User: The target is a bacterial radical SAM protein, possibly a single domain of it.

Target sequence: MVEAGKKVKEAGISLSLTIILGLGGVERSKEHVFETARILTEIDPDYAGALTLTLVPGTPLYEQWQRNEFHPLTPFQFLEELRLIIENSDFTDCFFSSMHASNYLSLRGNLPRDKDRMLAELKEVLAARNPALLRPEFLRGL

Starting nanobody, numbered sequentially rather than by an antibody scheme: QVQLQESGGGLVQPGGSLRLSCAASGTTLSLSNTGWYRQAPGKERELVASILYQGPIKYAESVEGRFTISRDNVKNTLYLQMNSLKPEDTAMYYCRDEEYDSWGQGTQVTVSS

Structure prediction before any mutation:
Amino acid sequence: MVEAGKKVKEAGISLSLTIILGLGGVERSKEHVFETARILTEIDPDYAGALTLTLVPGTPLYEQWQRNEFHPLTPFQFLEELRLIIENSDFTDCFFSSMHASNYLSLRGNLPRDKDRMLAELKEVLAARNPALLRPEFLRGL
Amino acid sequence: QVQLQESGGGLVQPGGSLRLSCAASGTTLSLSNTGWYRQAPGKERELVASILYQGPIKYAESVEGRFTISRDNVKNTLYLQMNSLKPEDTAMYYCRDEEYDSWGQGTQVTVSS
């Protein structure tokens, strides 16, 4: 992934990268954050989007959850993952959008320019831990 | 501050039914991963049933087909309907909110002839 991404940018083609929050579950969340931040920093994409893991019946991860072998994140735990990824990633010029976090907080911006603003917003929501700060999914983007 | 209050436990004969309730404040259960756990004397606490905020539900094998977890988002209350109760279901039952890592004080269920 990293080497392929660098080759695309070297050719002058715009690069968009999607990351998935929560792939490590509760137990491996920090490891997932660290590896994701490293990959984002090394690839340095022009566009990046974060999606929230959804457990789908019939998939291996869903079966692991059924067997108590995978513990999925909650909304605030997803936001903590997102905060840490943004905090520990370095970009030169990237439009970053979080579909999950944006739906709760409308979190979008250009990195690095908007990094401090985006982190301050996430930290405020996370410190309050107030569910009312998370907008219902059906009200987002409408 | 999160508070979870269980109720609905009691003494019941084998084959009977009980409905446990967990009233929550300081958290929105529909935005959290929640569940029922139980602990029998001398045993470790075990998962009975859970419901993810996204909707998926799972049950321990020992209760599947007999117990039903549900959530009332208007009342912010988690339920456990327990049917066909057996002596081995005797335990203290706890409600958990994973977002805040919060537990209720528990409600005793005793199944005895």

All structures and binding effects discussed here are computed, not measured.

What does T28S/S50K/K58I do in the first trial?

Expert: It brings a large predicted loss. The binder's Lys58 packs against target Trp65 and Gln66 and hydrogen-bonds to Asn68 and the Trp65 backbone. Isoleucine's side chain cannot make such bonds, which may matter, but the variant has no reliable pose and three replacements share the blame.

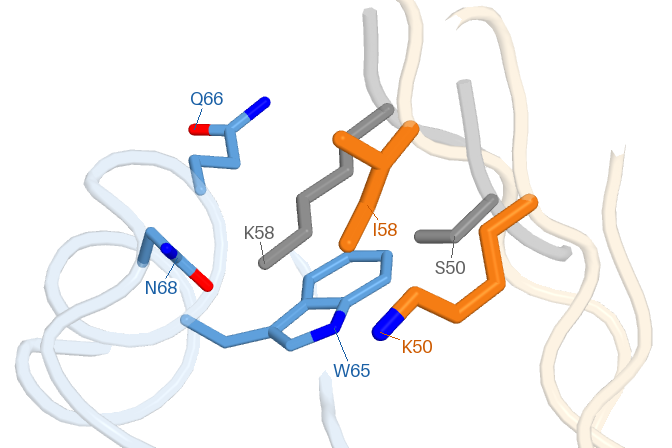
K58I and S50K near target Trp65, Gln66 and Asn68, with old side chains gray, new ones orange and target residues blue. Dashes in these pictures mark polar contacts in a single prediction; the text counts only contacts that most of the models share.

User: What about L52E/Y100R?

Expert: Computed binding goes down sharply, and the variant's placement is uncertain. Binder Leu52 rests on target Trp65 and Pro72, a nonpolar patch that probably disfavors glutamate. Binder Tyr100 lies against target Arg129, which could repel another arginine.

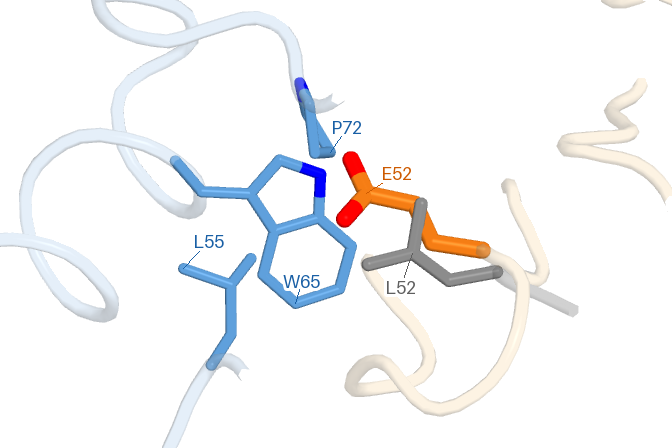
L52E laid onto the parent's pose, beside target Leu55, Trp65 and Pro72.

User: And Y53L/P56A?

Expert: This pair is predicted to destabilize the complex greatly. Binder Tyr53 covers target Thr74, Pro75 and Phe78, while binder Pro56 meets target Trp65. Smaller side chains may fill these spaces poorly, though no dependable structure confirms it.

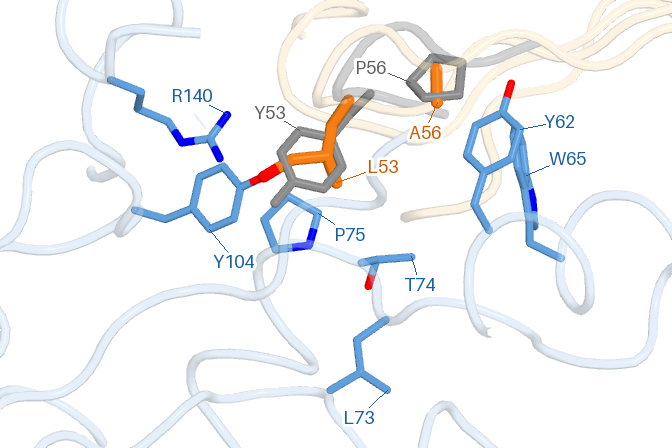
Y53L and P56A with target Trp65, Thr74 and Pro75.

User: How does L31M/Q54S/I57T fare?

Expert: It gives a predicted gain and becomes the parent sequence. In CDR1, Leu31 packs only against target Pro131, whereas the longer, flexible Met31 also reaches Pro75 and Phe76. Binder Ser54 trades glutamine's hydrogen bond to the target's Leu53 backbone for contact with Glu137, and position 57 stays peripheral. A few contacts fade elsewhere, including binder Tyr53 with target Phe78. Methionine's wider nonpolar contact is a plausible cause, but this trial does not isolate it.

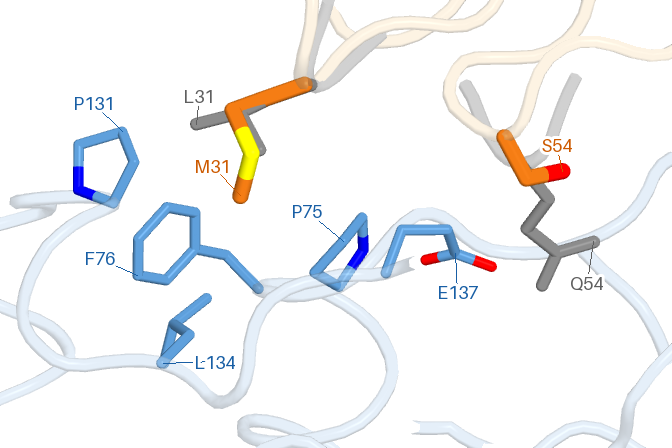
L31M and Q54S near target Pro75, Phe76, Pro131 and Glu137, with the old binder laid onto the new pose.

User: What happens with S32Y/Y53V?

Expert: Computed binding falls steeply, leaving no trustworthy pose. Binder Tyr53 now contacts target Thr74, Pro75 and Tyr104, hydrogen-bonding to the last, and valine lacks both its reach and its hydroxyl. Binder Ser32 only grazes target Thr74, but a tyrosine there might crowd the interface.

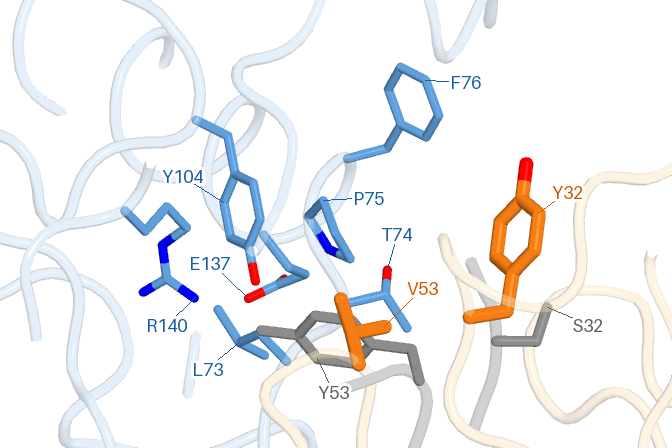
Y53V and S32Y with target Thr74, Pro75 and Tyr104.

User: And N33D alone?

Expert: The predicted loss is large. Binder Asn33 hydrogen-bonds to the backbone of target Pro72, while aspartate merely sits against Thr74. Despite its similar shape, aspartate cannot donate a hydrogen bond to a backbone carbonyl, the likely problem. Binder Met31 also leaves target Pro75 and Phe76, and new contacts elsewhere do not compensate.

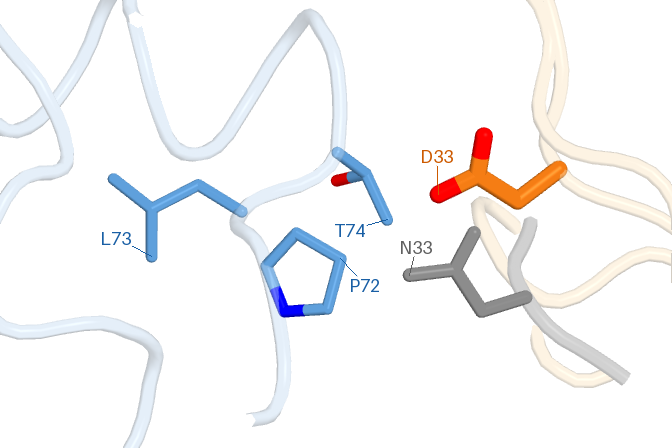
N33D beside target Pro72, Leu73 and Thr74.

User: What does T27F/P56Q do?

Expert: Computed binding goes up, and both replacements join the parent sequence. Binder Gln56 keeps proline's contact with target Trp65 and adds a hydrogen bond to the Leu55 backbone. Binder Tyr53 regains target Phe78 but loses its bond to Tyr104. Neither residue at binder position 27 steadily touches the target, so the glutamine amide is the likelier contributor, though it is not tested alone.

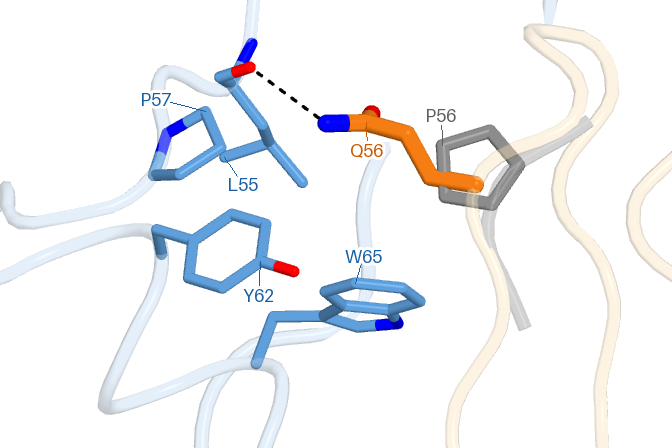
P56Q with target Leu55 and Trp65.

User: How about L52F?

Expert: It is predicted to destabilize the complex severely, and no convincing pose emerges. Phenylalanine is still hydrophobic, so the space that binder Leu52 occupies against target Trp65 and Pro72 may not accommodate a rigid ring.

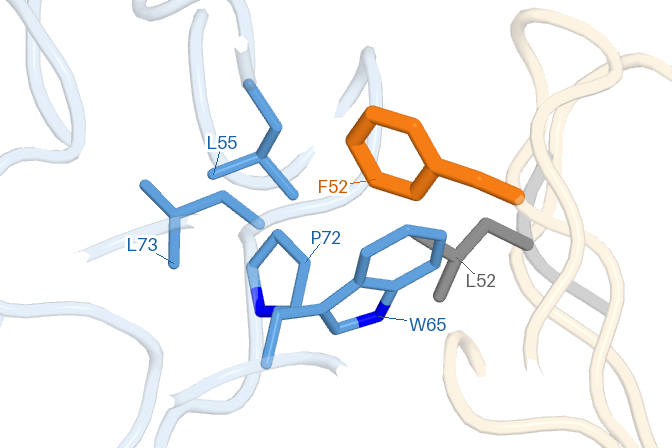
L52F near target Leu55, Trp65 and Pro72.

User: What comes of T28Y/Y53V/E99N?

Expert: A predicted loss. Binder Tyr53 touches target Thr74, Pro75, Phe78, Tyr104 and Glu137, of which valine keeps only Pro75. In CDR3, replacing Glu99 removes a salt bridge to target Arg129 and a hydrogen bond to Thr74, although asparagine bonds to Gln77 and the Pro72 backbone instead. Binder Tyr28 meets target Pro131, as threonine does. The lost packing and charge pairing are plausible causes.

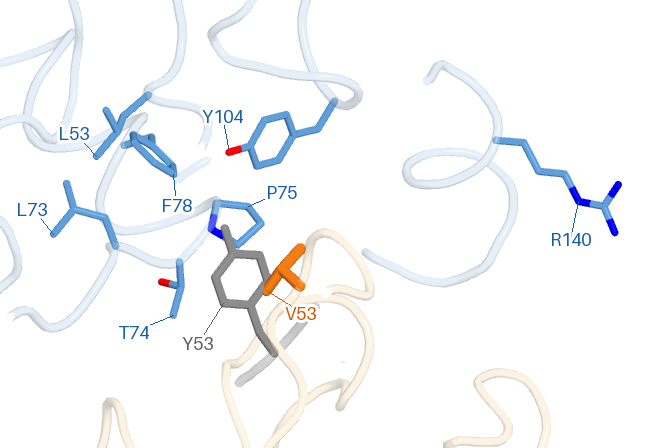
Y53V with target Thr74, Pro75, Phe78 and Tyr104.

User: And S54G/T57I/E99L?

Expert: Computed binding drops far below the parent's, and the variant cannot be placed reliably. Leucine cannot reproduce binder Glu99's polar bonds to target Arg129 and Thr74. Binder Ser54 only brushes target Glu137, and binder Thr57 bonds to target Gln66 through its own backbone, so E99L is the main suspect.

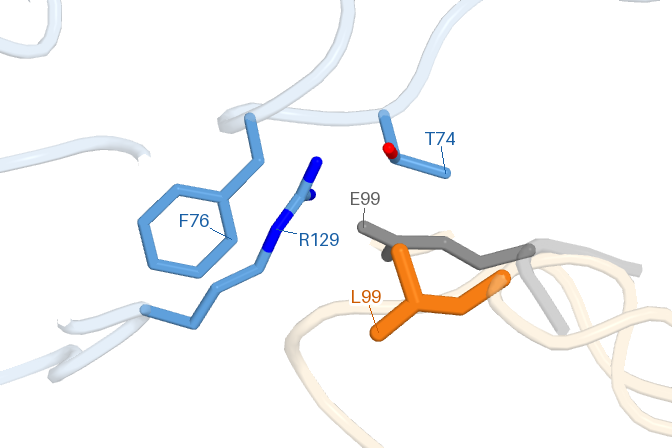
E99L laid onto the parent's pose, near target Thr74, Phe76 and Arg129.

User: What about M31L/N33D?

Expert: This trial shows a large predicted loss, with no settled pose. It removes the binder methionine that spans target Pro75, Phe76 and Pro131, but N33D is already costly alone, so the effect of restoring leucine is unclear.

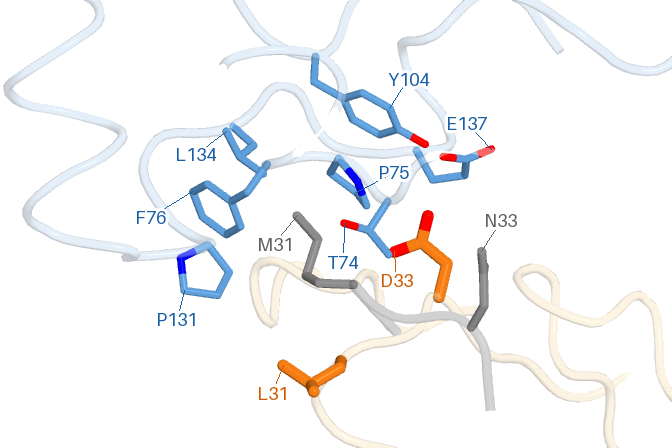
M31L and N33D with target Thr74, Pro75, Phe76 and Pro131.

User: How does L52M compare with the parent?

Expert: Computed binding goes down. Methionine retains leucine's contacts with target Trp65 and Pro72 and even adds Leu55, so the contacts do not explain the result. Leucine's compact, branched shape may simply fit better.

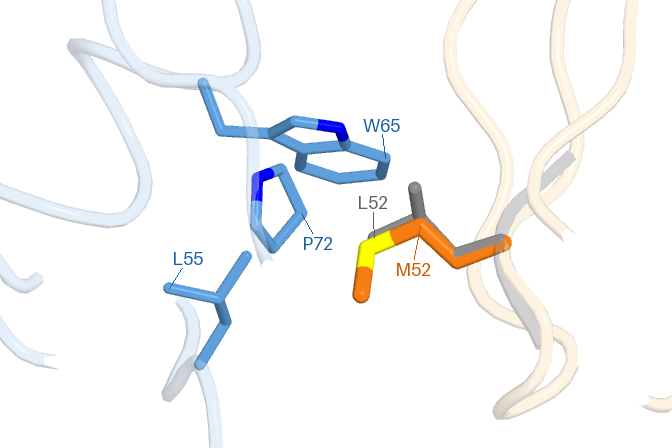
L52M beside target Leu55, Trp65 and Pro72.

User: What does N33R/Y53K/Q56K do?

Expert: It is predicted to destabilize the complex strongly, leaving the new contacts unknown. Three long, positive side chains replace the binder's Tyr53 ring and the amides that bond to the target backbone at Pro72 and Leu55. Burying that much charge is probably costly.

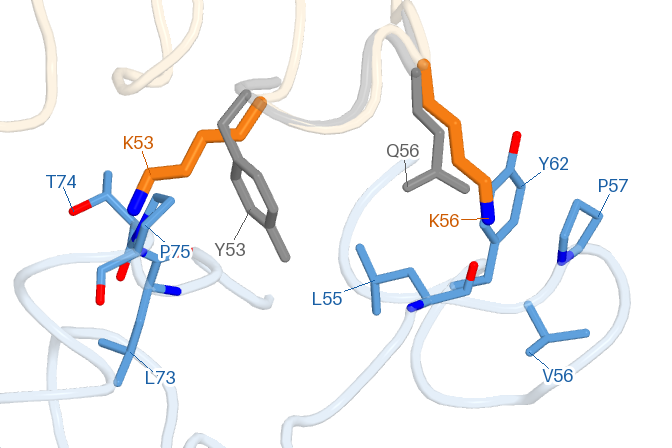
Y53K and Q56K laid onto the parent's pose, near target Leu55, Thr74 and Pro75.

User: And S32D/Y53L/K58S?

Expert: A heavy predicted loss follows, without a credible pose. The binder again gives up its Tyr53 ring, and serine is probably too short to match Lys58's reach to target Trp65, Gln66 and Asn68. Binder Asp32 also brings charge near target Thr74. These effects cannot be separated.

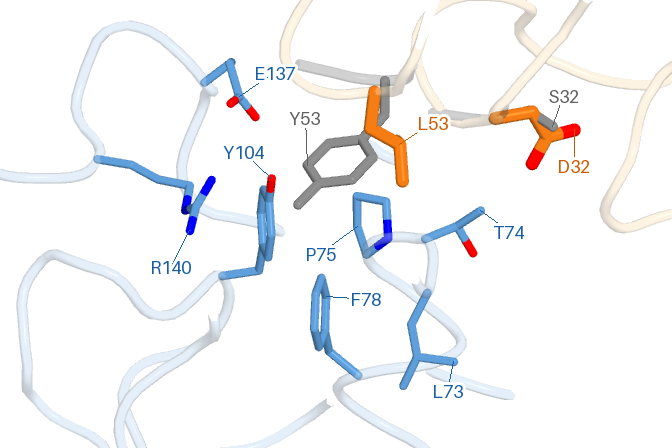
Y53L and S32D laid onto the parent's pose, with target Thr74, Pro75 and Phe78.

User: What about T28Y by itself?

Expert: It is predicted to stabilize the complex and enters the parent sequence. Binder Thr28 touches target Pro131, whereas tyrosine extends to Leu134, Pro136 and Leu139, a hydrophobic patch suited to a broad ring. Binder Met31 and Tyr100 also gain contact with target Tyr104 and Arg129, respectively. The loss with T28Y/Y53V/E99N therefore points to the other two replacements, showing how a combination can hide a useful change.

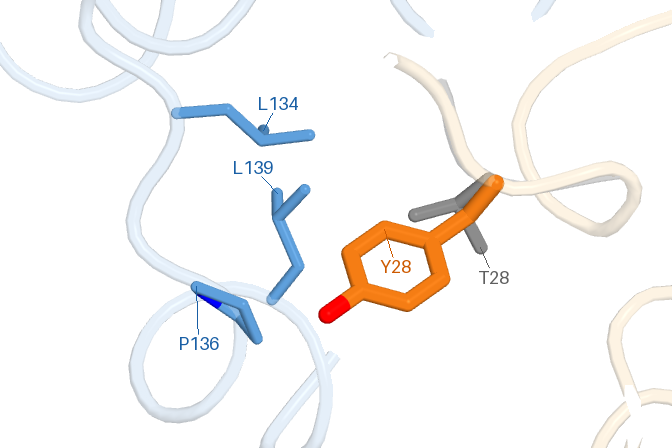
T28Y near target Leu134, Pro136 and Leu139, with the old binder laid onto the new pose.

User: How does Y28K/L52F/Y53E fare?

Expert: Computed binding goes down a long way, and the pose is unresolved. Charged side chains replace two binder tyrosines that face nonpolar target surfaces, one around Leu134 and the other at Pro75 and Phe78. That mismatch probably compounds L52F, which is unfavorable alone.

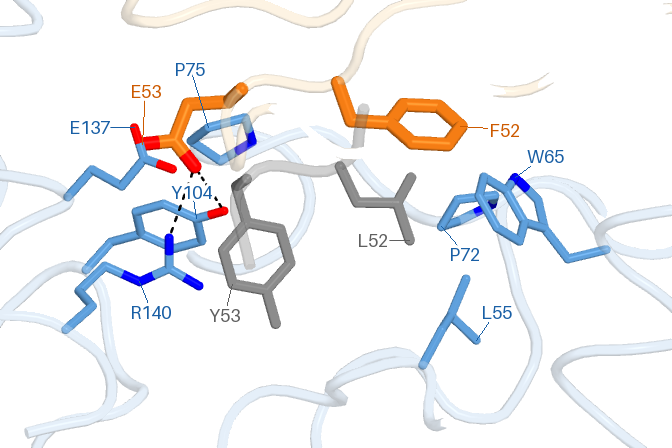
Y53E and L52F with target Trp65, Pro72 and Pro75.

User: Which design is best overall, and what does this target want?

Expert: The best carries T27F/T28Y/L31M/Q54S/P56Q/I57T, with a large predicted gain over the start and a confidently modelled interface.

Its sequence is: QVQLQESGGGLVQPGGSLRLSCAASGFYLSMSNTGWYRQAPGKERELVASILYSGQTKYAESVEGRFTISRDNVKNTLYLQMNSLKPEDTAMYYCRDEEYDSWGQGTQVTVSS

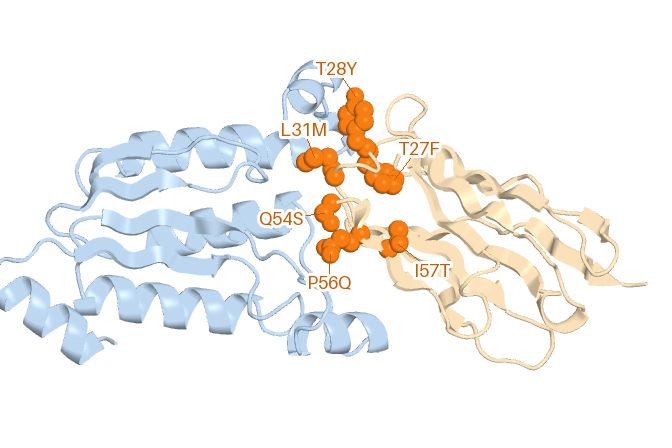
The whole final complex, with the target pale blue, the binder pale orange and side chains that differ from the start as orange spheres.

In CDR1, the predictions favor tyrosine at 28 against target Leu134, Pro136 and Leu139, and asparagine at 33 bonding to the target backbone at Pro72 and Leu73. Binder Met31 appears to suit target Pro75, Phe76 and Tyr104, though its benefit is never isolated.

In CDR2, they favor leucine at 52 on target Trp65 and Pro72. Evidence from combined replacements also supports tyrosine at 53 on target Pro75 and Phe78, glutamine at 56 bonding to the target's Leu55 backbone, and lysine at 58 reaching target Trp65, Gln66 and Asn68. In CDR3, similar evidence supports an acidic Glu99 and an aromatic Tyr100 around target Arg129.

The predictions argue against aspartate at binder position 33 and phenylalanine or methionine at 52. Less directly, they discourage shrinking the binder's Tyr53, neutralizing its Glu99, or placing charges against the target's nonpolar patches.